# A helical minibinder on the strand face of a PilZ domain

The surface covered here is one face of a β-sheet with a loop at its edge. Its middle is greasy: V54, F55, M56, I65 and V67 of the target lie on neighboring strands, with A22 close by. Charge sits around them, with D24 and E25 on one side, E63 on another, and R69 as the positive spot. The target is a PilZ domain-containing protein from Methylobacteriaceae; PilZ domains are best known as sensors of the bacterial messenger cyclic di-GMP.

Target sequence: MSSHAGFPIDTPPTPGEVGLIAVDEHTSIGCWVHDISAQDVEIVVPDASLVPDVFMLTSSAKESIKVCRTLWRTDEMIGARQL

The binder is an 83-residue bundle of short helices, and helices 1 and 2 do the touching. L5 and L8 on helix 1 and L18, L21, I24 and M28 on helix 2 cover the greasy middle. E15, in the loop between those helices, pairs with the target's R69, R23 pairs with the target's E25, and K37 pairs with the target's E63.

Starting binder sequence: NLAELLLLIYRFTKEEGLYPLARIAMHMIEKLRNTPKFREMIREAVKEIGREELLKALEEFKKRDPEYADITEEVERVAREIN

Folding the sequences together gives this model.
Amino acid sequence: MSSHAGFPIDTPPTPGEVGLIAVDEHTSIGCWVHDISAQDVEIVVPDASLVPDVFMLTSSAKESIKVCRTLWRTDEMIGARQL
Amino acid sequence: NLAELLLLIYRFTKEEGLYPLARIAMHMIEKLRNTPKFREMIREAVKEIGREELLKALEEFKKRDPEYADITEEVERVAREIN
């Protein structure tokens, strides 16, 4: 059993805050959120294709809500800007 | 900042594609209905958006989504009362 925590090649080096992406009234996707600037975030998710182009991002640790528009995505990452 | 939920309602009137997120936002507002955060959220939204612009947005949302008409009307009532 390998214990190496693999970093995806293009992810930030630090772990992010835990977040939730609301996709409808009943469904949310768990993610890791890295604040890049006051307006920009990078998000790590298991499957970025499930996240809509504009989405609501919540963080229970900060009790914050952000509405974000996707700028770019890979299979497991989303770069987005807060509206 | 919970006022982002009402800002999303306002933005929906500028961009129809945001309707699914606006609906999620109103669903979340309904869950805050009986908490002190409800009035605080509306006060901040009136400050950021303006009372008349917020009320217009709420009327537009009510037309688009009659399922949430009761909570939408309650937000309107409180928004008219806020000093």
């Amino acid at each position: 059993m390998s214990s190496h925590a693999g970093f995806p090649i293009d992810t930030p080096p630090t772990p992010g805050e835990v977040g939730l992406i609301a996709v409808d009234e009943h469904t949310s996707i768990g993610c890791w959120v890295h604040d890049i600037s006051a307006q920009d975030v990078e998000i790590v998710v298991p499957d970025a294709s499930l996240v809509p182009d504009v989405f609501m991002l919540t963080s229970s640790a900060k009790e914050s809500i952000k509405v974000c528009r996707t700028l770019w995505r890979t299979d497991e990452m989303i770069g987005a800007r807060q509206l | 900042n919970l006022a982002e939920l009402l800002l999303l309602i306002y933005r929906f009137t500028k961009e129809e594609g945001l309707y699914p997120l606006a609906r999620i936002a109103m669903h979340m507002i309904e869950k805050l209905r009986n908490t002190p955060k409800f009035r605080e959220m509306i006060r901040e939204a009136v400050k950021e958006i303006g009372r008349e612009e917020l009320l217009k947005a709420l009327e537009e949302f009510k037309k688009r989504d009659p399922e949430y008409a009761d909570i939408t009307e309650e937000v309107e009532r409180v928004a008219r009362e806020i000093n």

The structures and the binding outcomes below are all computed estimates, and nothing has been measured in the laboratory.

## 1. L8→M and E15→L

The first mutant changes L8 in helix 1 to methionine and E15 in the following loop to leucine. It is predicted to bind far worse than the starting design, which therefore stays the best design so far. Before the changes, L8 lies against the target's V67 and E15 forms a salt bridge with the target's R69. Afterward the model cannot place the binder reliably, so there are no new contacts to read. Leucine has no charge to offer R69, which probably hurts, but the two changes are not separated.

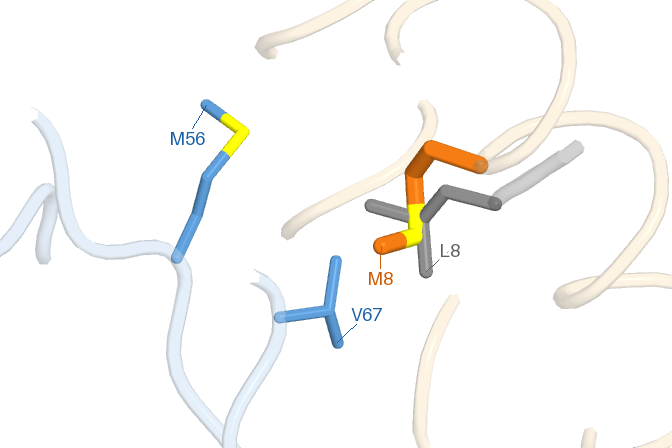
Close-up of the binder's L8→M change, with the old side chain gray, the new one orange, and the target's M56 and V67 blue. Throughout, dashed lines are the polar contacts of just the one model drawn; the text follows the consensus of the predictions, so the two can differ.

## 2. L8→V and G17→E

This mutant changes L8 to valine and G17, near the start of helix 2, to glutamate. It is superior by the score, with a plain gain in predicted affinity, and both changes are carried forward. V8 makes only light contact with the target's M56 and V67, while E17 forms a salt bridge with the target's R69 where G17 made no lasting contact. L21 also shifts, from the target's V54 to its M56. A second negative charge beside R69 is a likely source of the gain, though the pair was tested only together.

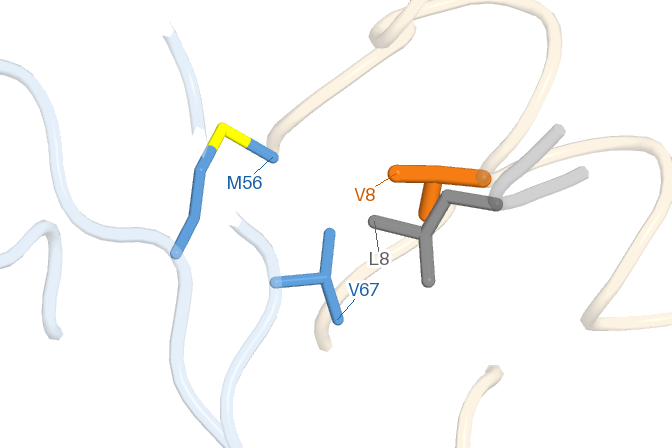
Close-up of the binder's L8→V change, with the target's M56 and V67.

## 3. L21→E and R23→N

Two changes fall in helix 2: L21 becomes glutamate and R23 becomes asparagine. The mutant is predicted to weaken binding severely, and the best design so far is kept. In that design L21 is buried against the target's F55, M56 and V67, and R23 holds a salt bridge with the target's E25. The mutant gives no dependable pose. A charged side chain is a poor match for a greasy patch, and asparagine cannot replace arginine's positive charge, so either change could contribute.

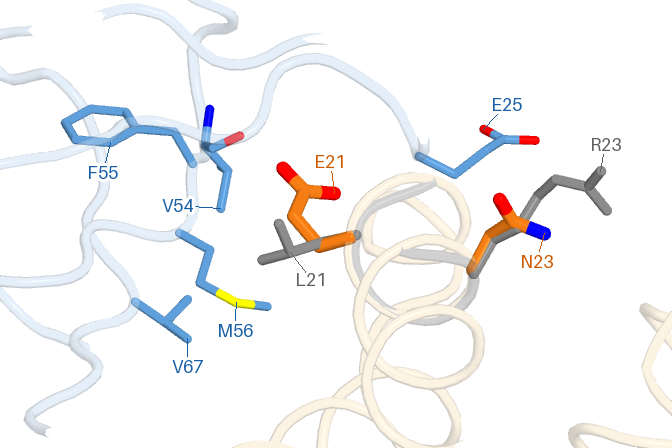
Close-up of the binder's L21→E and R23→N changes, the variant laid onto the earlier design's pose, with the target's E25, V54, F55, M56 and V67.

## 4. N1→K, E15→W and H27→N

Here N1 at the start of the chain becomes lysine, E15 becomes tryptophan, and H27 in helix 2 becomes asparagine. Predicted affinity decreases sharply, and none of the three is kept. N1 had only grazed the target's E63. E15 was paired with the target's R69, and H27 lay against the target's E25, its side chain hydrogen-bonding to that residue's backbone. The new complex is too uncertain to show what replaces these contacts. Tryptophan is large and uncharged, so the loss of the E15 salt bridge is a reasonable suspect, but not the only one.

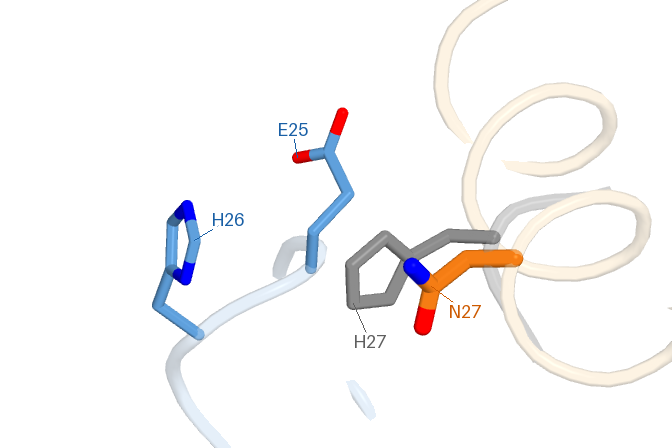
Close-up of the binder's H27→N change, with the target's E25 and H26.

## 5. E15→K and R23→N

The next mutant turns E15 into lysine and R23 into asparagine. By the score it is far inferior to the best design so far, which remains in place. Both positions had supplied salt bridges, E15 to the target's R69 and R23 to the target's E25, and no trustworthy pose survives their replacement. Lysine would set positive against positive at R69, while asparagine leaves E25 without its charged partner. The result fits a need for matched charges, without showing which loss matters more.

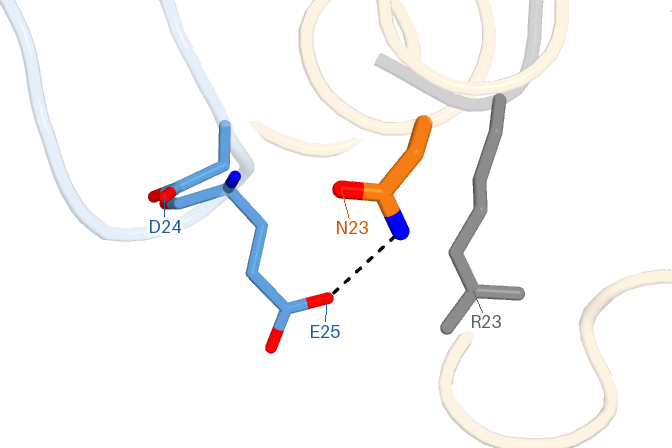
Close-up of the binder's R23→N change, with the target's D24 and E25.

## 6. R11→M and M28→R

R11 in helix 1 becomes methionine, and M28 in helix 2 becomes arginine. The mutant is predicted to bind better, a plain improvement, and it becomes the best design so far. R11 had only brushed the target's V67 and L83; M11 sits firmly against both. M28 had rested on the target's M56, whereas R28 touches A22, S28, M56 and T58 of the target only lightly. Elsewhere E4 gains a hydrogen bond from its side chain to the backbone of the target's I65, E17 and L21 gain contact with V54, and L5 loses M56. An uncharged, flexible methionine suits V67 and L83, which may explain part of the gain.

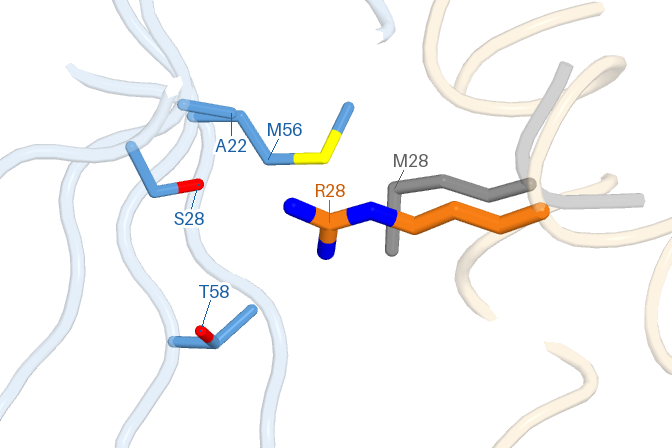
Close-up of the binder's M28→R change, with the target's A22, S28, M56 and T58.

## 7. H27→N and R28→V

Two neighbors in helix 2 change: H27 to asparagine and the newly introduced R28 to valine. This mutant is predicted to be much the weaker binder, so H27 and R28 both stay. H27 had lain against the target's E25, and R28 had made its light contacts with A22, S28, M56 and T58. With both replaced, the predicted complex is no longer reliable. Asparagine is smaller than histidine and may cover E25 less well, but the share owed to each change remains unknown.

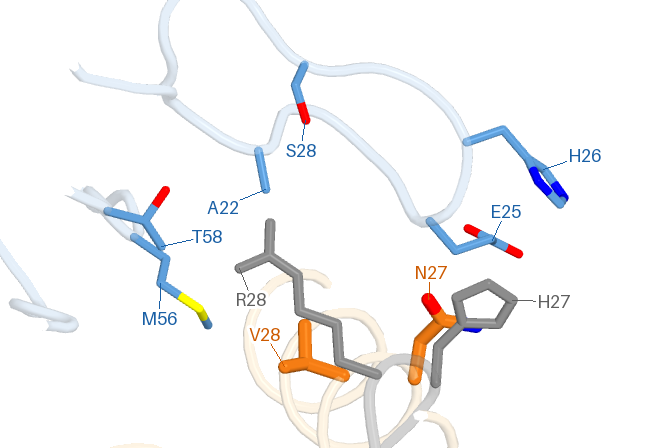
Close-up of the binder's R28→V and H27→N changes, with the target's A22, E25, H26, S28, M56 and T58.

## 8. K47→R and I49→V

Both changes lie in helix 3, K47 to arginine and I49 to valine. Predicted affinity is essentially unchanged, and the best design so far stands. Neither position holds a lasting contact with the target before or after. Each swap also keeps its character, positive for positive and greasy for greasy, which fits the flat result.

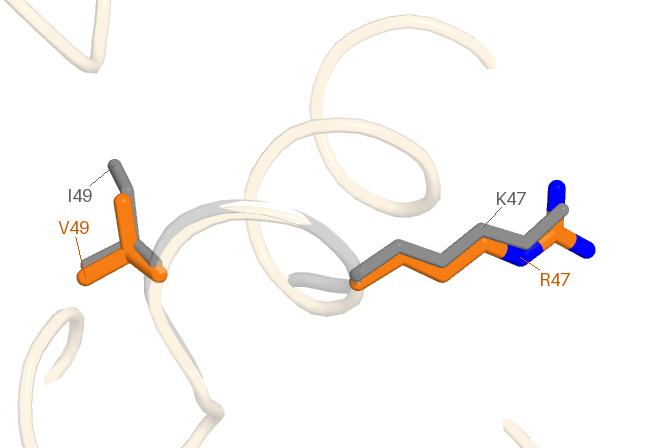
Close-up of the binder's K47→R and I49→V changes, with no target residue close enough to be drawn.

## 9. K47→R and D70→E

K47→R returns, now beside D70→E in helix 5. The pair is predicted to be harmless, with no real difference from the best design so far, and is not carried forward. Both residues sit away from the interface, and both swaps conserve charge, so little would be expected to move.

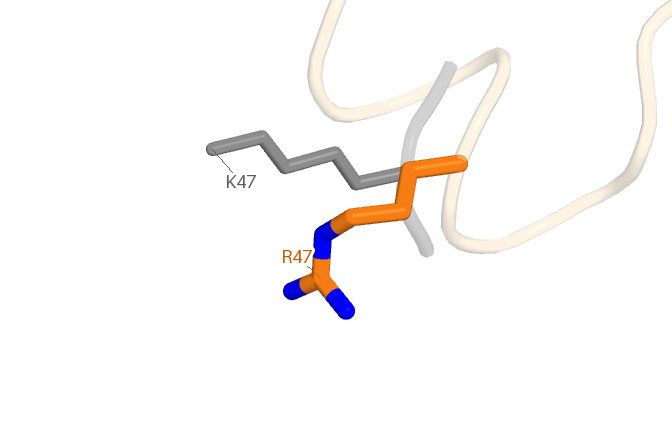
Close-up of the binder's K47→R change, with no target residue close enough to be drawn.

## 10. Y10→K, K37→G and L54→A

Three changes are spread over the binder: Y10 in helix 1 to lysine, K37 in the loop after helix 2 to glycine, and L54 in helix 4 to alanine. Together they are predicted to be helpful, by a plain margin, and all three enter the best design so far. None of these positions has a steady contact with the target on either side of the change; K37 had already lost the salt bridge to the target's E63 that it made in the starting design. The contacts therefore do not explain the gain, and nothing shows which change brings it.

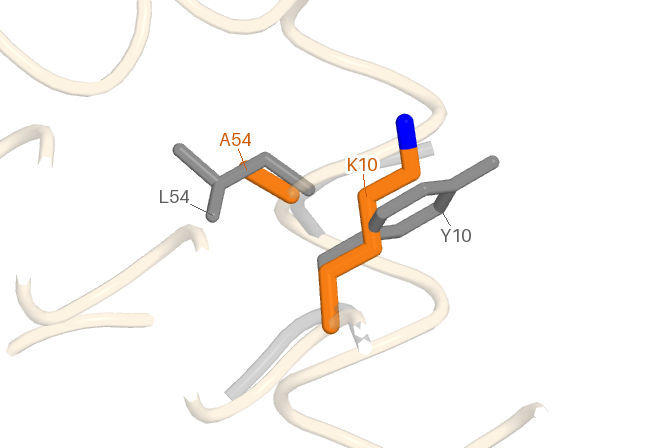
Close-up of the binder's Y10→K and L54→A changes, with no target residue close enough to be drawn.

## 11. L18→F and R28→N

In helix 2, L18 becomes phenylalanine and R28 becomes asparagine. The mutant is predicted to bind far worse, and the best design so far is unchanged. Yet F18 keeps L18's contacts with the target's V54 and L83 and even adds V67, while N28 loses the light touches of R28. Contact alone does not account for so large a drop. The bulkier aromatic ring may fit this spot poorly, but that is only a guess.

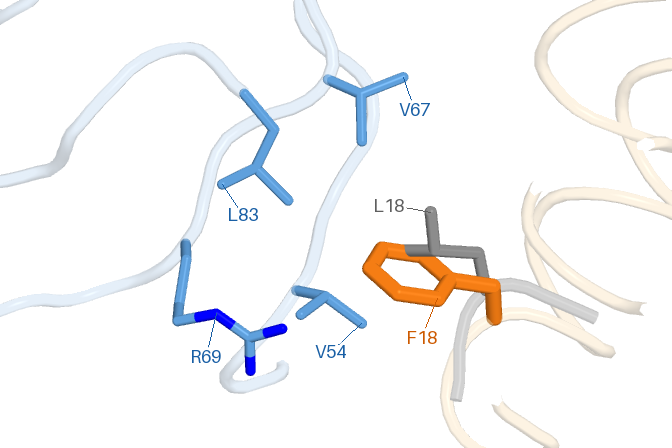
Close-up of the binder's L18→F change, with the target's V54, V67, R69 and L83.

## 12. M11→D and I24→K

M11 in helix 1 changes to aspartate and I24 in helix 2 to lysine. Predicted affinity falls steeply, and both original residues are retained. M11 had covered the target's V67 and L83, and I24 had nestled against A22, D24 and M56. The mutant yields no pose worth reading. Both changes put charge where the binder had offered a greasy side chain; even the nearby negative charge of the target's D24 does not rescue the combination with lysine.

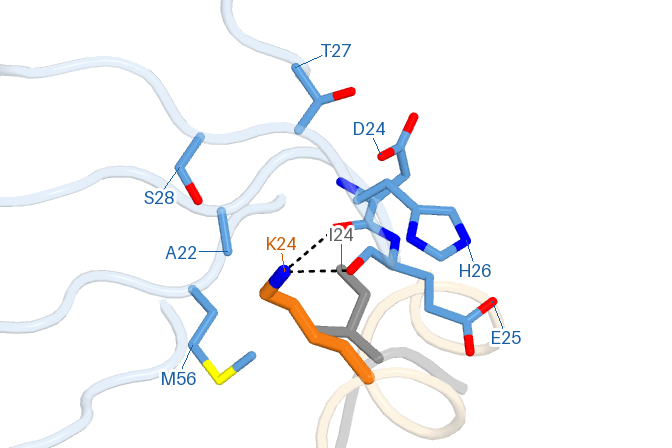
Close-up of the binder's I24→K change, with the target's A22, D24, E25, H26, T27, S28 and M56.

## 13. K47→R, K56→R and A69→R

Three arginines come in, at K47 in helix 3, K56 in helix 4 and A69 in helix 5 of the binder. The mutant scores level with the best design so far, which is kept. None of the three positions reaches the target steadily, with the old residue or the new. Even the added positive charge at position 69 of the binder makes no visible difference, as its distance from the interface would suggest.

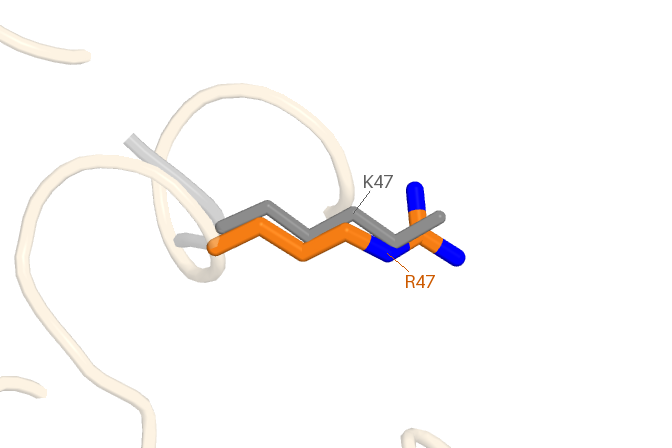
Close-up of the binder's K47→R change, with no target residue close enough to be drawn.

## 14. K31→G and E76→I

K31 in helix 2 becomes glycine, and E76 in helix 5 becomes isoleucine. Predicted binding holds steady, and the best design so far remains. Helix 2 is a contact helix, but K31 itself has no lasting contact with the target, and neither does E76. Losing two charges that do not meet the target appears to cost nothing here.

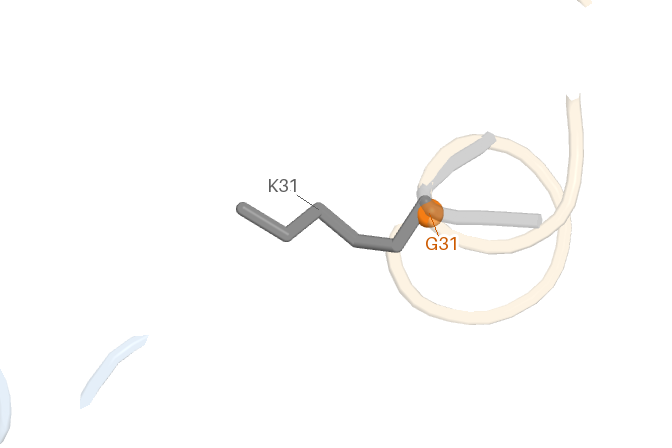
Close-up of the binder's K31→G change, with no target residue close enough to be drawn.

## 15. N1→S and K14→Q

N1 changes to serine, and K14 in helix 1 to glutamine. The score barely distinguishes this mutant from the best design so far, which is not replaced. Neither residue contacts the target steadily in either form. The unchanged V8 does lose its contact with the target's M56, a small shift with no clear effect on the prediction.

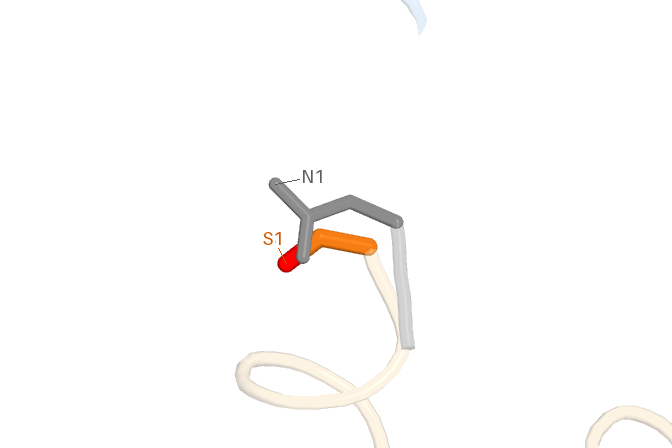
Close-up of the binder's N1→S change, with no target residue close enough to be drawn.

## 16. I49→V, K56→R and A69→R

The last mutant combines I49→V, K56→R and A69→R, in helices 3, 4 and 5. It is predicted to be neutral, and the best design so far stays as it was. All three residues lie clear of the target before and after, consistent with the flat outcome.

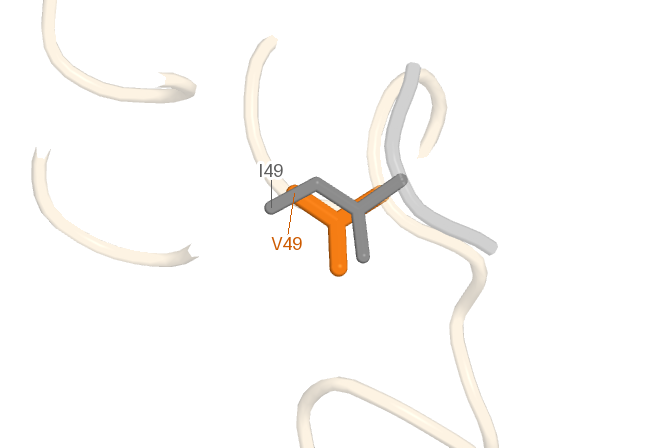
Close-up of the binder's I49→V change, with no target residue close enough to be drawn.

## The design that remains

The overall best is the mutant from section 10, which carries L8→V, Y10→K, R11→M, G17→E, M28→R, K37→G and L54→A. It is predicted to bind far better than the starting design, in a confidently modelled complex.

Final binder sequence: NLAELLLVIKMFTKEEELYPLARIAMHRIEKLRNTPGFREMIREAVKEIGREEALKALEEFKKRDPEYADITEEVERVAREIN

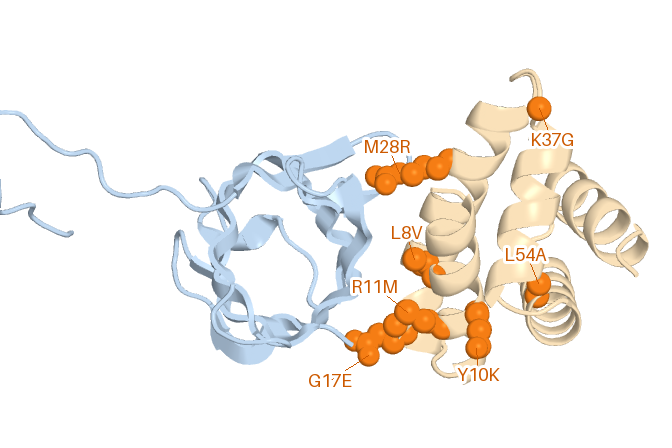
The whole final complex, target pale blue and binder pale orange, with the side chains that differ from the start shown as orange spheres.

## What this target wants from a binder

The predictions favor two helices that lay greasy side chains along the target's strands. L5, V8, M11, L18, L21 and I24 carry this part, meeting V54, F55, M56, I65, V67, A22 and L83. Size seems to matter as well as greasiness: valine at position 8 is in a favored pair and methionine in a failed one, and phenylalanine at 18 appears in a poor mutant despite good contacts. Charge at 11, 21 or 24 is best avoided, since every mutant that puts an acid or lysine there does far worse, though always with a second change.

Around that core, charges should match. The target's R69 favors glutamate at 15, probably helped by glutamate at 17; leucine, tryptophan and lysine at 15 all occur in mutants that fail. The target's E25 favors arginine at 23 and histidine at 27, and asparagine at either place appears only in poor mutants. Position 28 is less settled: arginine arrives with a gain, and valine and asparagine with losses, but never alone.

Away from the interface, the binder tolerates many swaps in helices 3 to 5. The gain from Y10→K, K37→G and L54→A is a reminder that residues without target contacts can still matter to the prediction, for reasons the contacts do not reveal.